Client: The target is the chemotaxis protein CheW from Bacillota: MRTATEREQYIECGIGDEKYGIPIQDIHEIIKMQEITRIPNVMPYVKGVINLRGKIVPVVSLRHIFRLSEEEYSKTTRIIVIHHQEDTVGIIVDRVNKVTTFSDIQPPPDRVGGVSGSFLVGIGLTGHDLVGILKLDQVLLHE

The starting minibinder is: EPTEHWQLKDKNGNEWVAFFRDGYLTLDRLNPPEDEEDISEADSKEYPAKTLEEAQALFRELLSR

Computed backbone of the complex, before any changes:
Amino acid sequence: MRTATEREQYIECGIGDEKYGIPIQDIHEIIKMQEITRIPNVMPYVKGVINLRGKIVPVVSLRHIFRLSEEEYSKTTRIIVIHHQEDTVGIIVDRVNKVTTFSDIQPPPDRVGGVSGSFLVGIGLTGHDLVGILKLDQVLLHE
Amino acid sequence: EPTEHWQLKDKNGNEWVAFFRDGYLTLDRLNPPEDEEDISEADSKEYPAKTLEEAQALFRELLSR
Repeated sequence: MRTATEREQYIECGIGDEKYGIPIQDIHEIIKMQEITRIPNVMPYVKGVINLRGKIVPVVSLRHIFRLSEEEYSKTTRIIVIHHQEDTVGIIVDRVNKVTTFSDIQPPPDRVGGVSGSFLVGIGLTGHDLVGILKLDQVLLHE
Repeated sequence: EPTEHWQLKDKNGNEWVAFFRDGYLTLDRLNPPEDEEDISEADSKEYPAKTLEEAQALFRELLSR
């Protein structure tokens, strides 16, 4: 069974009371909330686009993808800009906590905090914390 | 092109993550204080940098204050 290589770094972010990890190598940058230009006739989880230094980047709501209640944005809300394949997409999260590594990665359970385990590569163990490692292909290709 | 990123601390103990890609350096403050009294200076900063060496020199200068 192959887990993530030891010392691979992740950004730990929060949605509600749950913690999620994204491999730092997949992240282009993390930015504060900014004005999002809405686009009509898109999927509900697509909040719109932002202008990132001349590039138009679509922004999606992770809360919506996870079927969680939407919350008002706060000063801790962040957009994590992901470079996935040849596309750049922003993901809205409630907060960004830290850079971390995992001593072990366990298979994902069927559900974590009401979120399907199909959105996870696994559960990362760090100290006494459990972090759901996002499966970006599943998250960004949500139908 | 390899992913260029760093976990950094400034003189005040604030943690930052830096990314360098496509000629730009970004710095983003991690886990900001619970209080929203966080002073001005953006928690997200962006600078052009033509090379990795230039980006590294830049964030070292920016975080040494």

Consultant: Every structure and binding outcome here comes from computation, not measurement.

Client: Consider Gln7→Phe with Phe19→Lys in the binder. Does the pair raise, lower, or preserve binding?

Consultant: It lowers predicted binding sharply. In the parent, Gln7 rests on target Val99, and Phe19 lies against target Ile24, Ile27, His28, Glu29 and Ile30. The variant cannot be placed reliably, but a charged lysine probably suits that largely hydrophobic patch poorly.

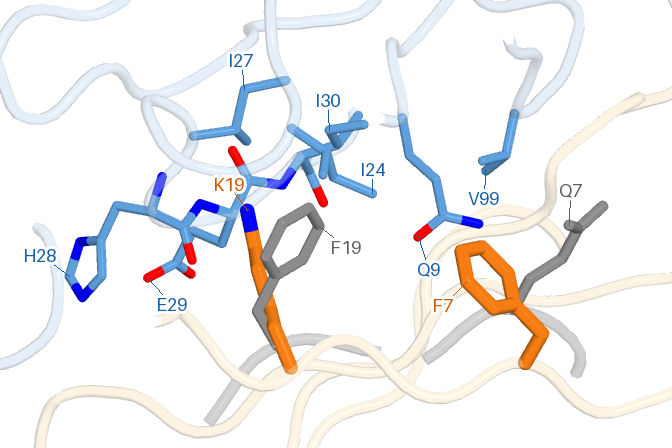
Phe19→Lys and Gln7→Phe laid onto the parent's pose, with old side chains gray, new ones orange, and target residues including Ile24, Ile30 and Val99 blue. In every panel, a dashed line is a polar contact in that particular model; only those that persist from model to model count as bonds in the text.

Client: Predict the consequence of Phe19→Trp with Asp22→Gln for target engagement.

Consultant: Probably much weaker engagement, with no dependable bound structure. Binder Asp22 has no stable target contact in the parent, so suspicion falls on the tryptophan, which may be too bulky for phenylalanine's place.

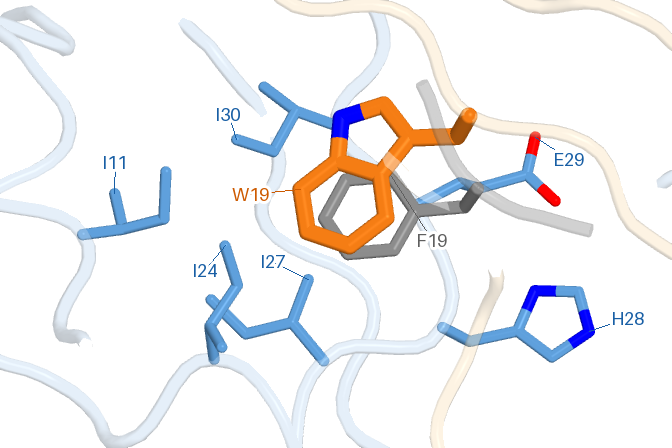
Phe19→Trp beside target Ile24, Ile27 and Ile30.

Client: Is binding preserved, improved, or reduced following Leu30→Phe and Glu36→Asp?

Consultant: Reduced, by prediction. In the parent's loop, Leu30 leans on target Lys98, while Glu36 only grazes target Lys75. The variant's placement is uncertain, so contacts cannot settle the cause.

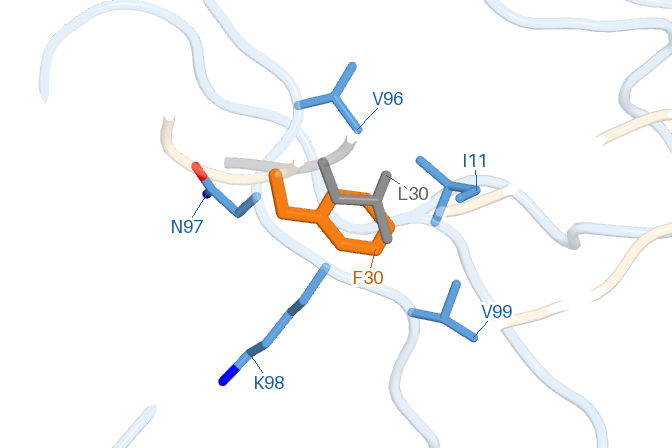
Leu30→Phe near target Asn97, Lys98 and Val99.

Client: Describe the predicted binding consequence of Arg21→Tyr with Ser44→Gly.

Consultant: Improvement. Tyr21 lies against target His28 as arginine did, and binder Thr3 gains a hydrogen bond to that histidine, which the aromatic ring may help position. Gly44 only skims target Ile31 and Lys32, whereas serine packed against Lys32. Either mutation could be responsible, and this variant becomes the parent.

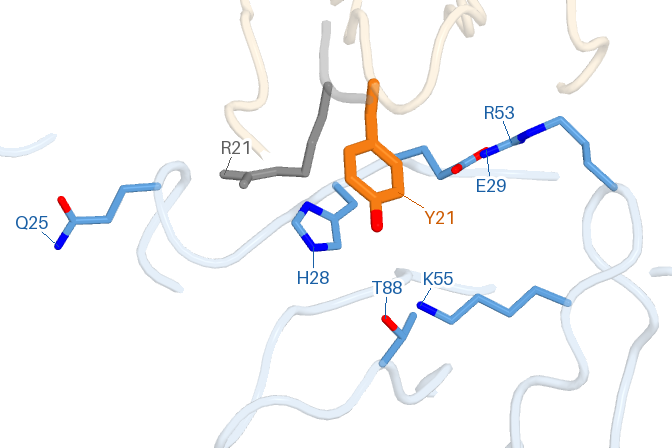
Arg21→Tyr beside target His28 and Glu29.

Client: Characterise the effect of Glu1→Asn with Ile39→Tyr.

Consultant: Neutral: predicted binding is about the same, so the parent stays. Binder position 1 loses a faint contact with target His28, and position 39 moves from target Lys75 to Thr76. Binder Asp43 loses its salt bridge to target Arg78 without evident cost.

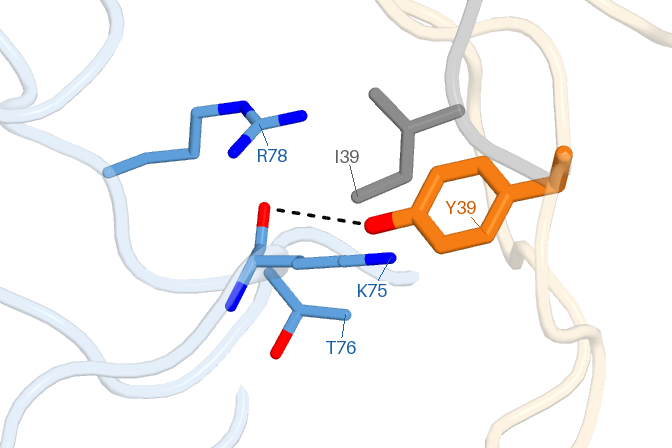
Ile39→Tyr near target Lys75, Thr76 and Arg78.

Client: What happens to affinity when Phe19→Asp and Thr26→Ser are introduced?

Consultant: Predicted affinity falls steeply, and no trustworthy pose emerges. Serine trims a side chain that meets target Glu29, but the likelier problem is trading an aromatic ring for a carboxylate among the target's isoleucines.

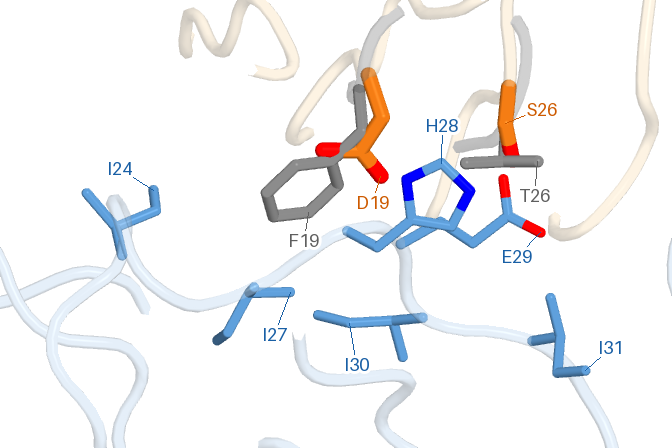
Phe19→Asp and Thr26→Ser beside target Ile24, Glu29 and Ile30.

Client: Consider Leu27→Lys with Ile39→Val. Does that raise, lower, or preserve binding?

Consultant: It preserves modelled binding, and the parent stays. Either side chain at binder position 27 just brushes target Ile30. The shorter Val39 loses contact with target Lys75, suggesting that this contact matters little.

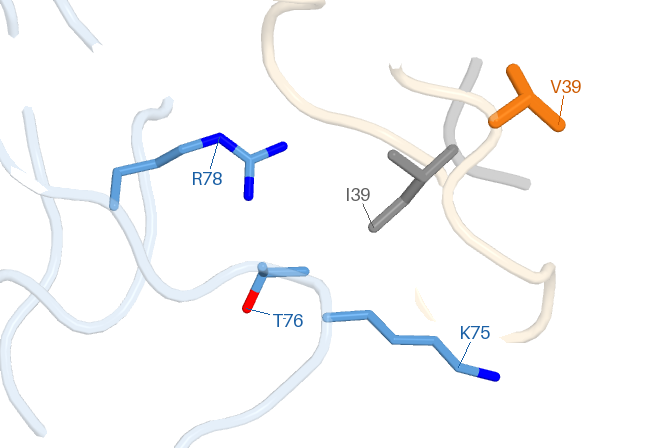
Ile39→Val near target Lys75 and Thr76.

Client: Predict the consequence of Asp28→Ser for engagement.

Consultant: Probably much stronger engagement, making this the new parent. On the binder's third strand, serine keeps aspartate's contact with target Ile30 but gives up its salt bridge to target Arg78. Binder Glu41 and Gly44 gain backbone hydrogen bonds with target Lys32. A small, neutral residue plausibly fits better against hydrophobic Ile30 and lets the nearby loop settle.

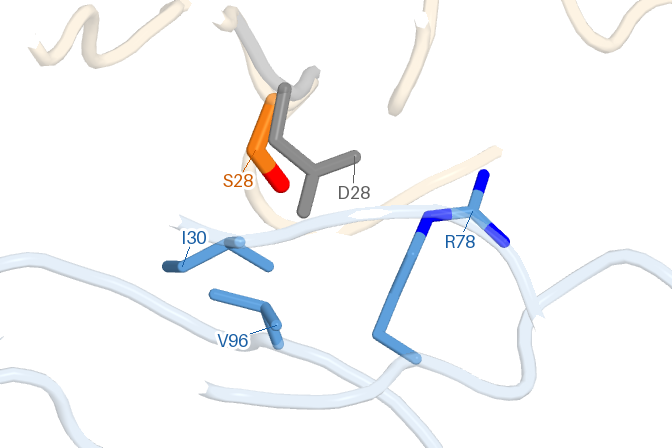
Asp28→Ser beside target Ile30, Arg78 and Val96.

Client: Is binding preserved, improved, or reduced following His5→Pro and Asn31→Gly?

Consultant: Greatly reduced, in the prediction. Pro5 still meets target Ile24, and Gly31 keeps the backbone hydrogen bonds to target Val96 and Asn97, but binder Thr3 leaves target His28. Proline may distort the first strand, while glycine may loosen the loop.

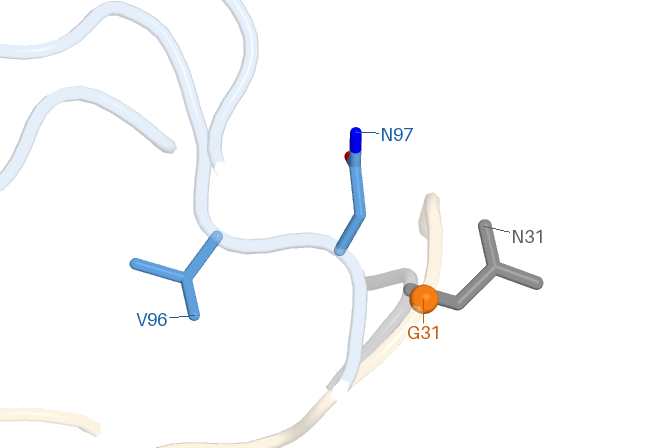
Asn31→Gly alongside target Val96 and Asn97.

Client: What is predicted for Phe19→Ile with Ile39→Lys?

Consultant: Decline. It is a large one. Of the target patch that phenylalanine covered, Ile19 reaches only Ile30, and Lys39 lets go of target Lys75 and Thr76. Since position 39 tolerates other mutations, the likely lesson is that position 19 needs reach and shape as well as hydrophobicity.

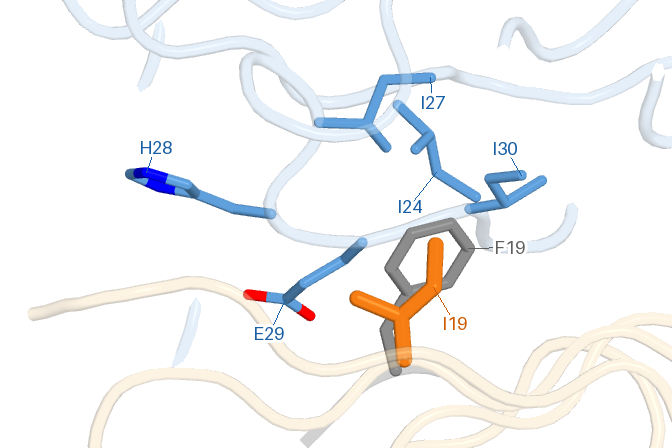
Phe19→Ile beside target Ile24, Ile27 and Ile30.

Client: Characterise the effect of Pro32→Val with Phe59→Ala.

Consultant: Favourable: predicted binding improves, and both mutations carry forward. Val32 touches target Thr76 as proline did, while position 59, in the binder's helix, has no stable target contact either way. Binder Glu36 trades packing against target Lys75 for a backbone hydrogen bond, but the contacts do not clearly explain the gain.

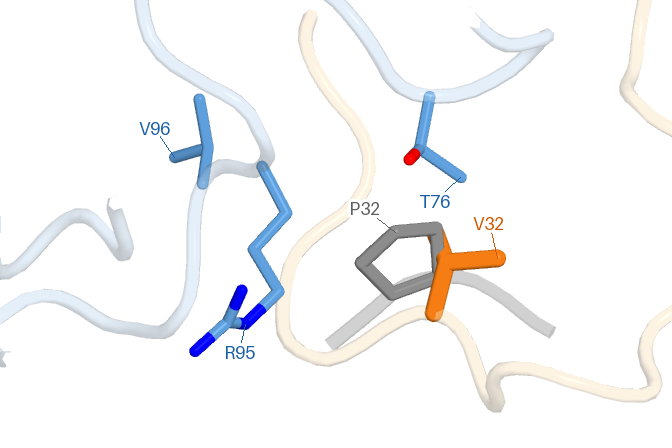
Pro32→Val near target Thr76, Arg95 and Val96.

Client: What happens to affinity with Val17→Met and Tyr21→Gln?

Consultant: Computed affinity falls a long way. Binder position 17 shifts from target Val99 to Ile24. Gln21 hydrogen-bonds to target His28, but binder Thr3 stops doing so, and binder Asp22 loses a salt bridge to target Arg53. The new bond apparently cannot offset these changes.

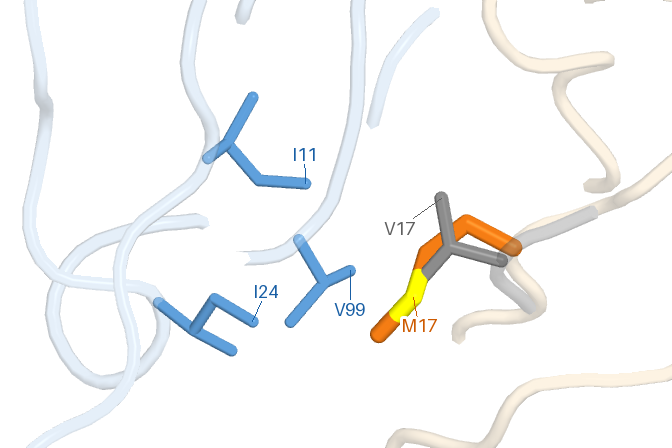
Val17→Met among target Ile11, Ile24 and Val99.

Client: Consider Tyr21→Thr with Asp22→Trp. Does that raise, lower, or preserve binding?

Consultant: It lowers predicted binding. Trp22 lies against target His28, Leu52 and Lys55, but sacrifices aspartate's salt bridges to target Arg53 and Lys55. Thr21 still touches His28, yet the hydrogen bond from binder Thr3 disappears again. Either loss could matter.

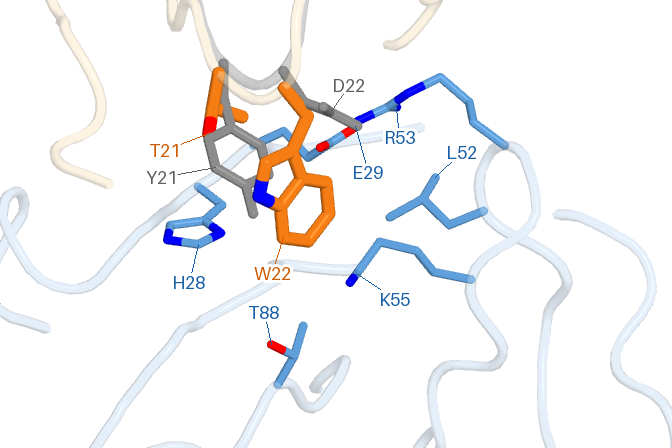
Asp22→Trp and Tyr21→Thr near target His28, Arg53 and Lys55.

Client: Predict the consequence of Ile39→Pro with Glu46→Ser.

Consultant: Probably no change in engagement, so the parent stays. Pro39 loses contact with target Lys75. Ser46 gives up a salt bridge to target Arg53 but also removes a negative charge near target Glu29, and those effects may cancel.

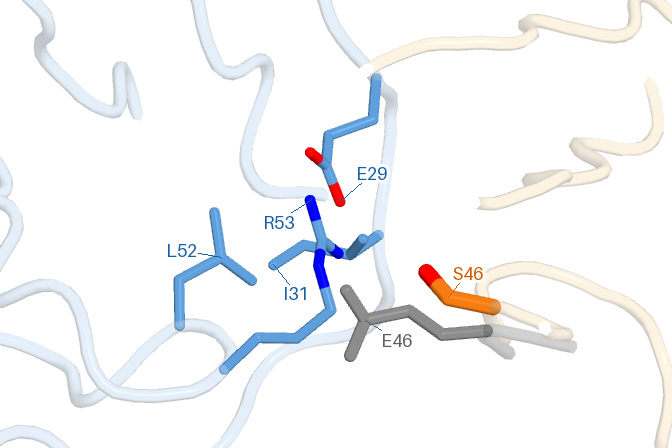
Glu46→Ser near target Glu29, Ile31 and Arg53.

Client: Is binding preserved, improved, or reduced following Tyr21→Arg and Gly44→Ala?

Consultant: Predicted binding is heavily reduced. Arg21 touches target His28 and His83, but His28 loses its hydrogen bond with binder Thr3 and its packing with binder Phe19. Ala44 presses against target Ile31 and Lys32 without glycine's backbone hydrogen bond, perhaps because its methyl holds the chains apart.

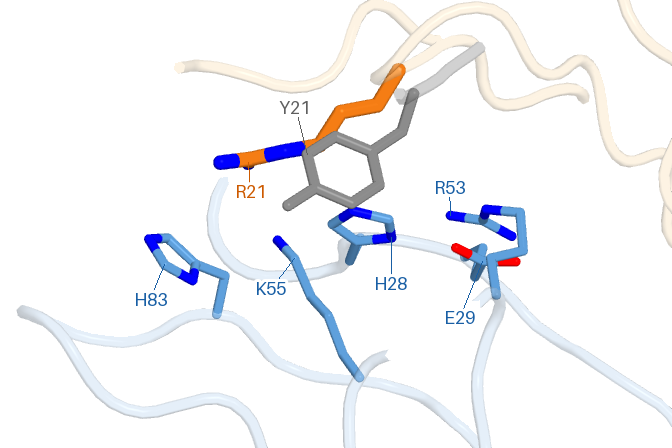
Tyr21→Arg beside target His28 and His83.

Client: Give a verdict on the expected effect of Tyr21→Gln with Glu46→Lys.

Consultant: Decline. The drop is large. Lys46 forms a salt bridge with target Glu29 but now faces a like charge in target Arg53. Gln21 hardly reaches target His28, and binder Thr3 and Phe19 lose that histidine too, again suggesting that the tyrosine organises this corner.

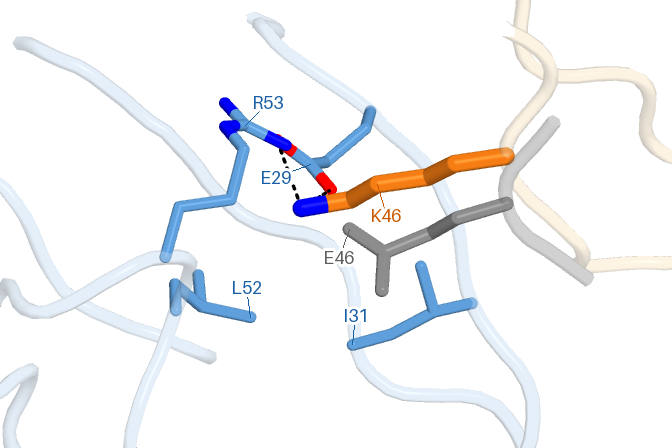
Glu46→Lys near target Glu29 and Arg53.

Client: Characterise the effect of Tyr24→Asp.

Consultant: Neutral: modelled binding is essentially unaltered, and the parent stays. Both side chains rest against target Arg53, and aspartate adds a salt bridge. That attraction may only repay the cost of shedding water and losing the ring.

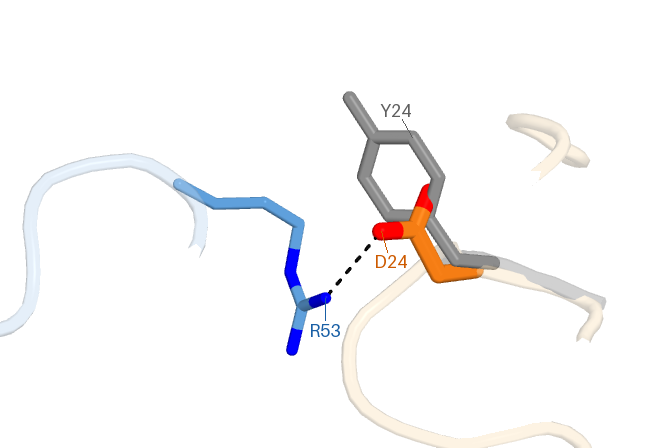
Tyr24→Asp beside target Arg53.

Client: What happens to affinity with Phe19→Leu and Leu30→Trp?

Consultant: Predicted affinity falls. Leu19 keeps target Ile24, Glu29 and Ile30 but misses Ile27 and His28. Trp30 keeps target Lys98 and swaps Asn97 for Val99, while binder Asn31 loses its backbone bond to target Val96, possibly through crowding.

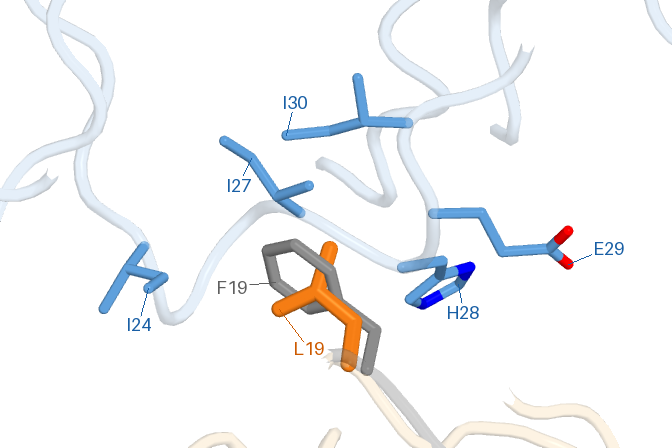
Phe19→Leu beside target Ile24, Ile27 and Ile30.

Client: Consider Tyr21→Arg with Ser28→Gln. Does that raise, lower, or preserve binding?

Consultant: It lowers predicted binding. Gln28 extends beyond target Ile30 to Val96 and hydrogen-bonds to target Arg78. Arg21 stays on target His28, but binder Thr3 loses its bond there, and binder Asp22 its bridge to target Arg53. Losing the tyrosine could account for this, so glutamine's own effect is unclear.

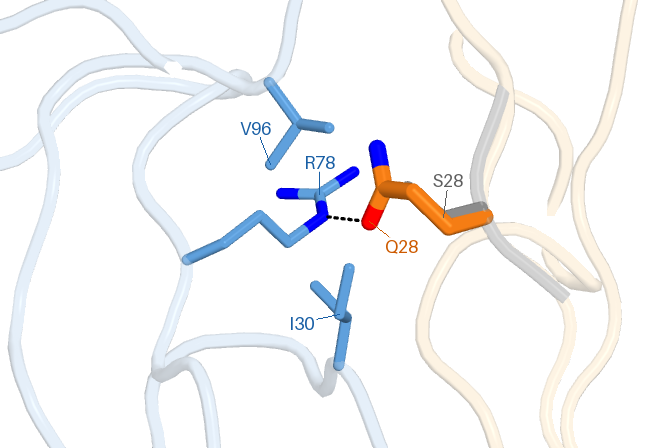
Ser28→Gln beside target Ile30, Arg78 and Val96.

Client: Which design ranks highest overall?

Consultant: The one carrying Arg21→Tyr, Asp28→Ser, Pro32→Val, Ser44→Gly and Phe59→Ala. Its interface is confidently modelled, and its predicted binding is far better than the starting design's.

Its sequence is: EPTEHWQLKDKNGNEWVAFFYDGYLTLSRLNVPEDEEDISEADGKEYPAKTLEEAQALARELLSR

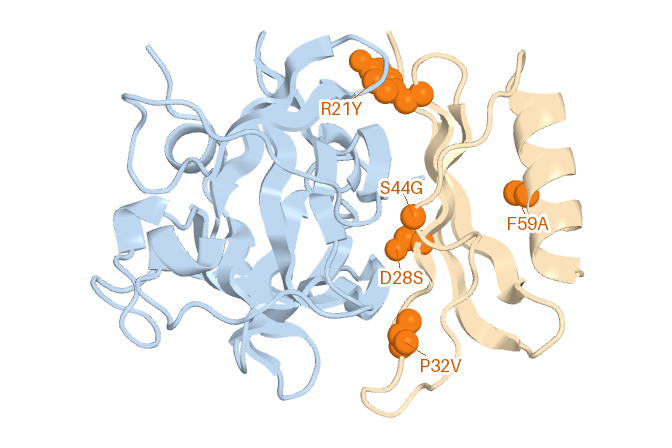
The final complex, with the target pale blue, the binder pale orange, and side chains that differ from the start as orange spheres.

Client: What does this target want from a binder?

Consultant: The predictions favour phenylalanine at binder position 19, spanning the patch around target Ile24, Ile27 and Ile30. They also favour Tyr21 against target His28, supported by a hydrogen bond from binder Thr3. Every variant replacing Phe19 or Tyr21 fares worse, though each carries a second mutation. The clearest single preference is at position 28, where small, neutral serine beats aspartate beside target Ile30.

Around this core, the favoured design pairs backbone with backbone: binder Asn31 with target Val96 and Asn97, and binder Gly44 with target Lys32. Binder Leu30 lies on target Lys98, and acidic Asp22 complements target Arg53 and Lys55. Binder positions 24 and 39 look tolerant, as does position 46 toward serine.

The predictions argue against charge or a different shape at position 19 and, more tentatively, against aromatic bulk at 30 or proline in the first strand. They give no reason to chase salt bridges at the expense of close packing and backbone hydrogen bonds.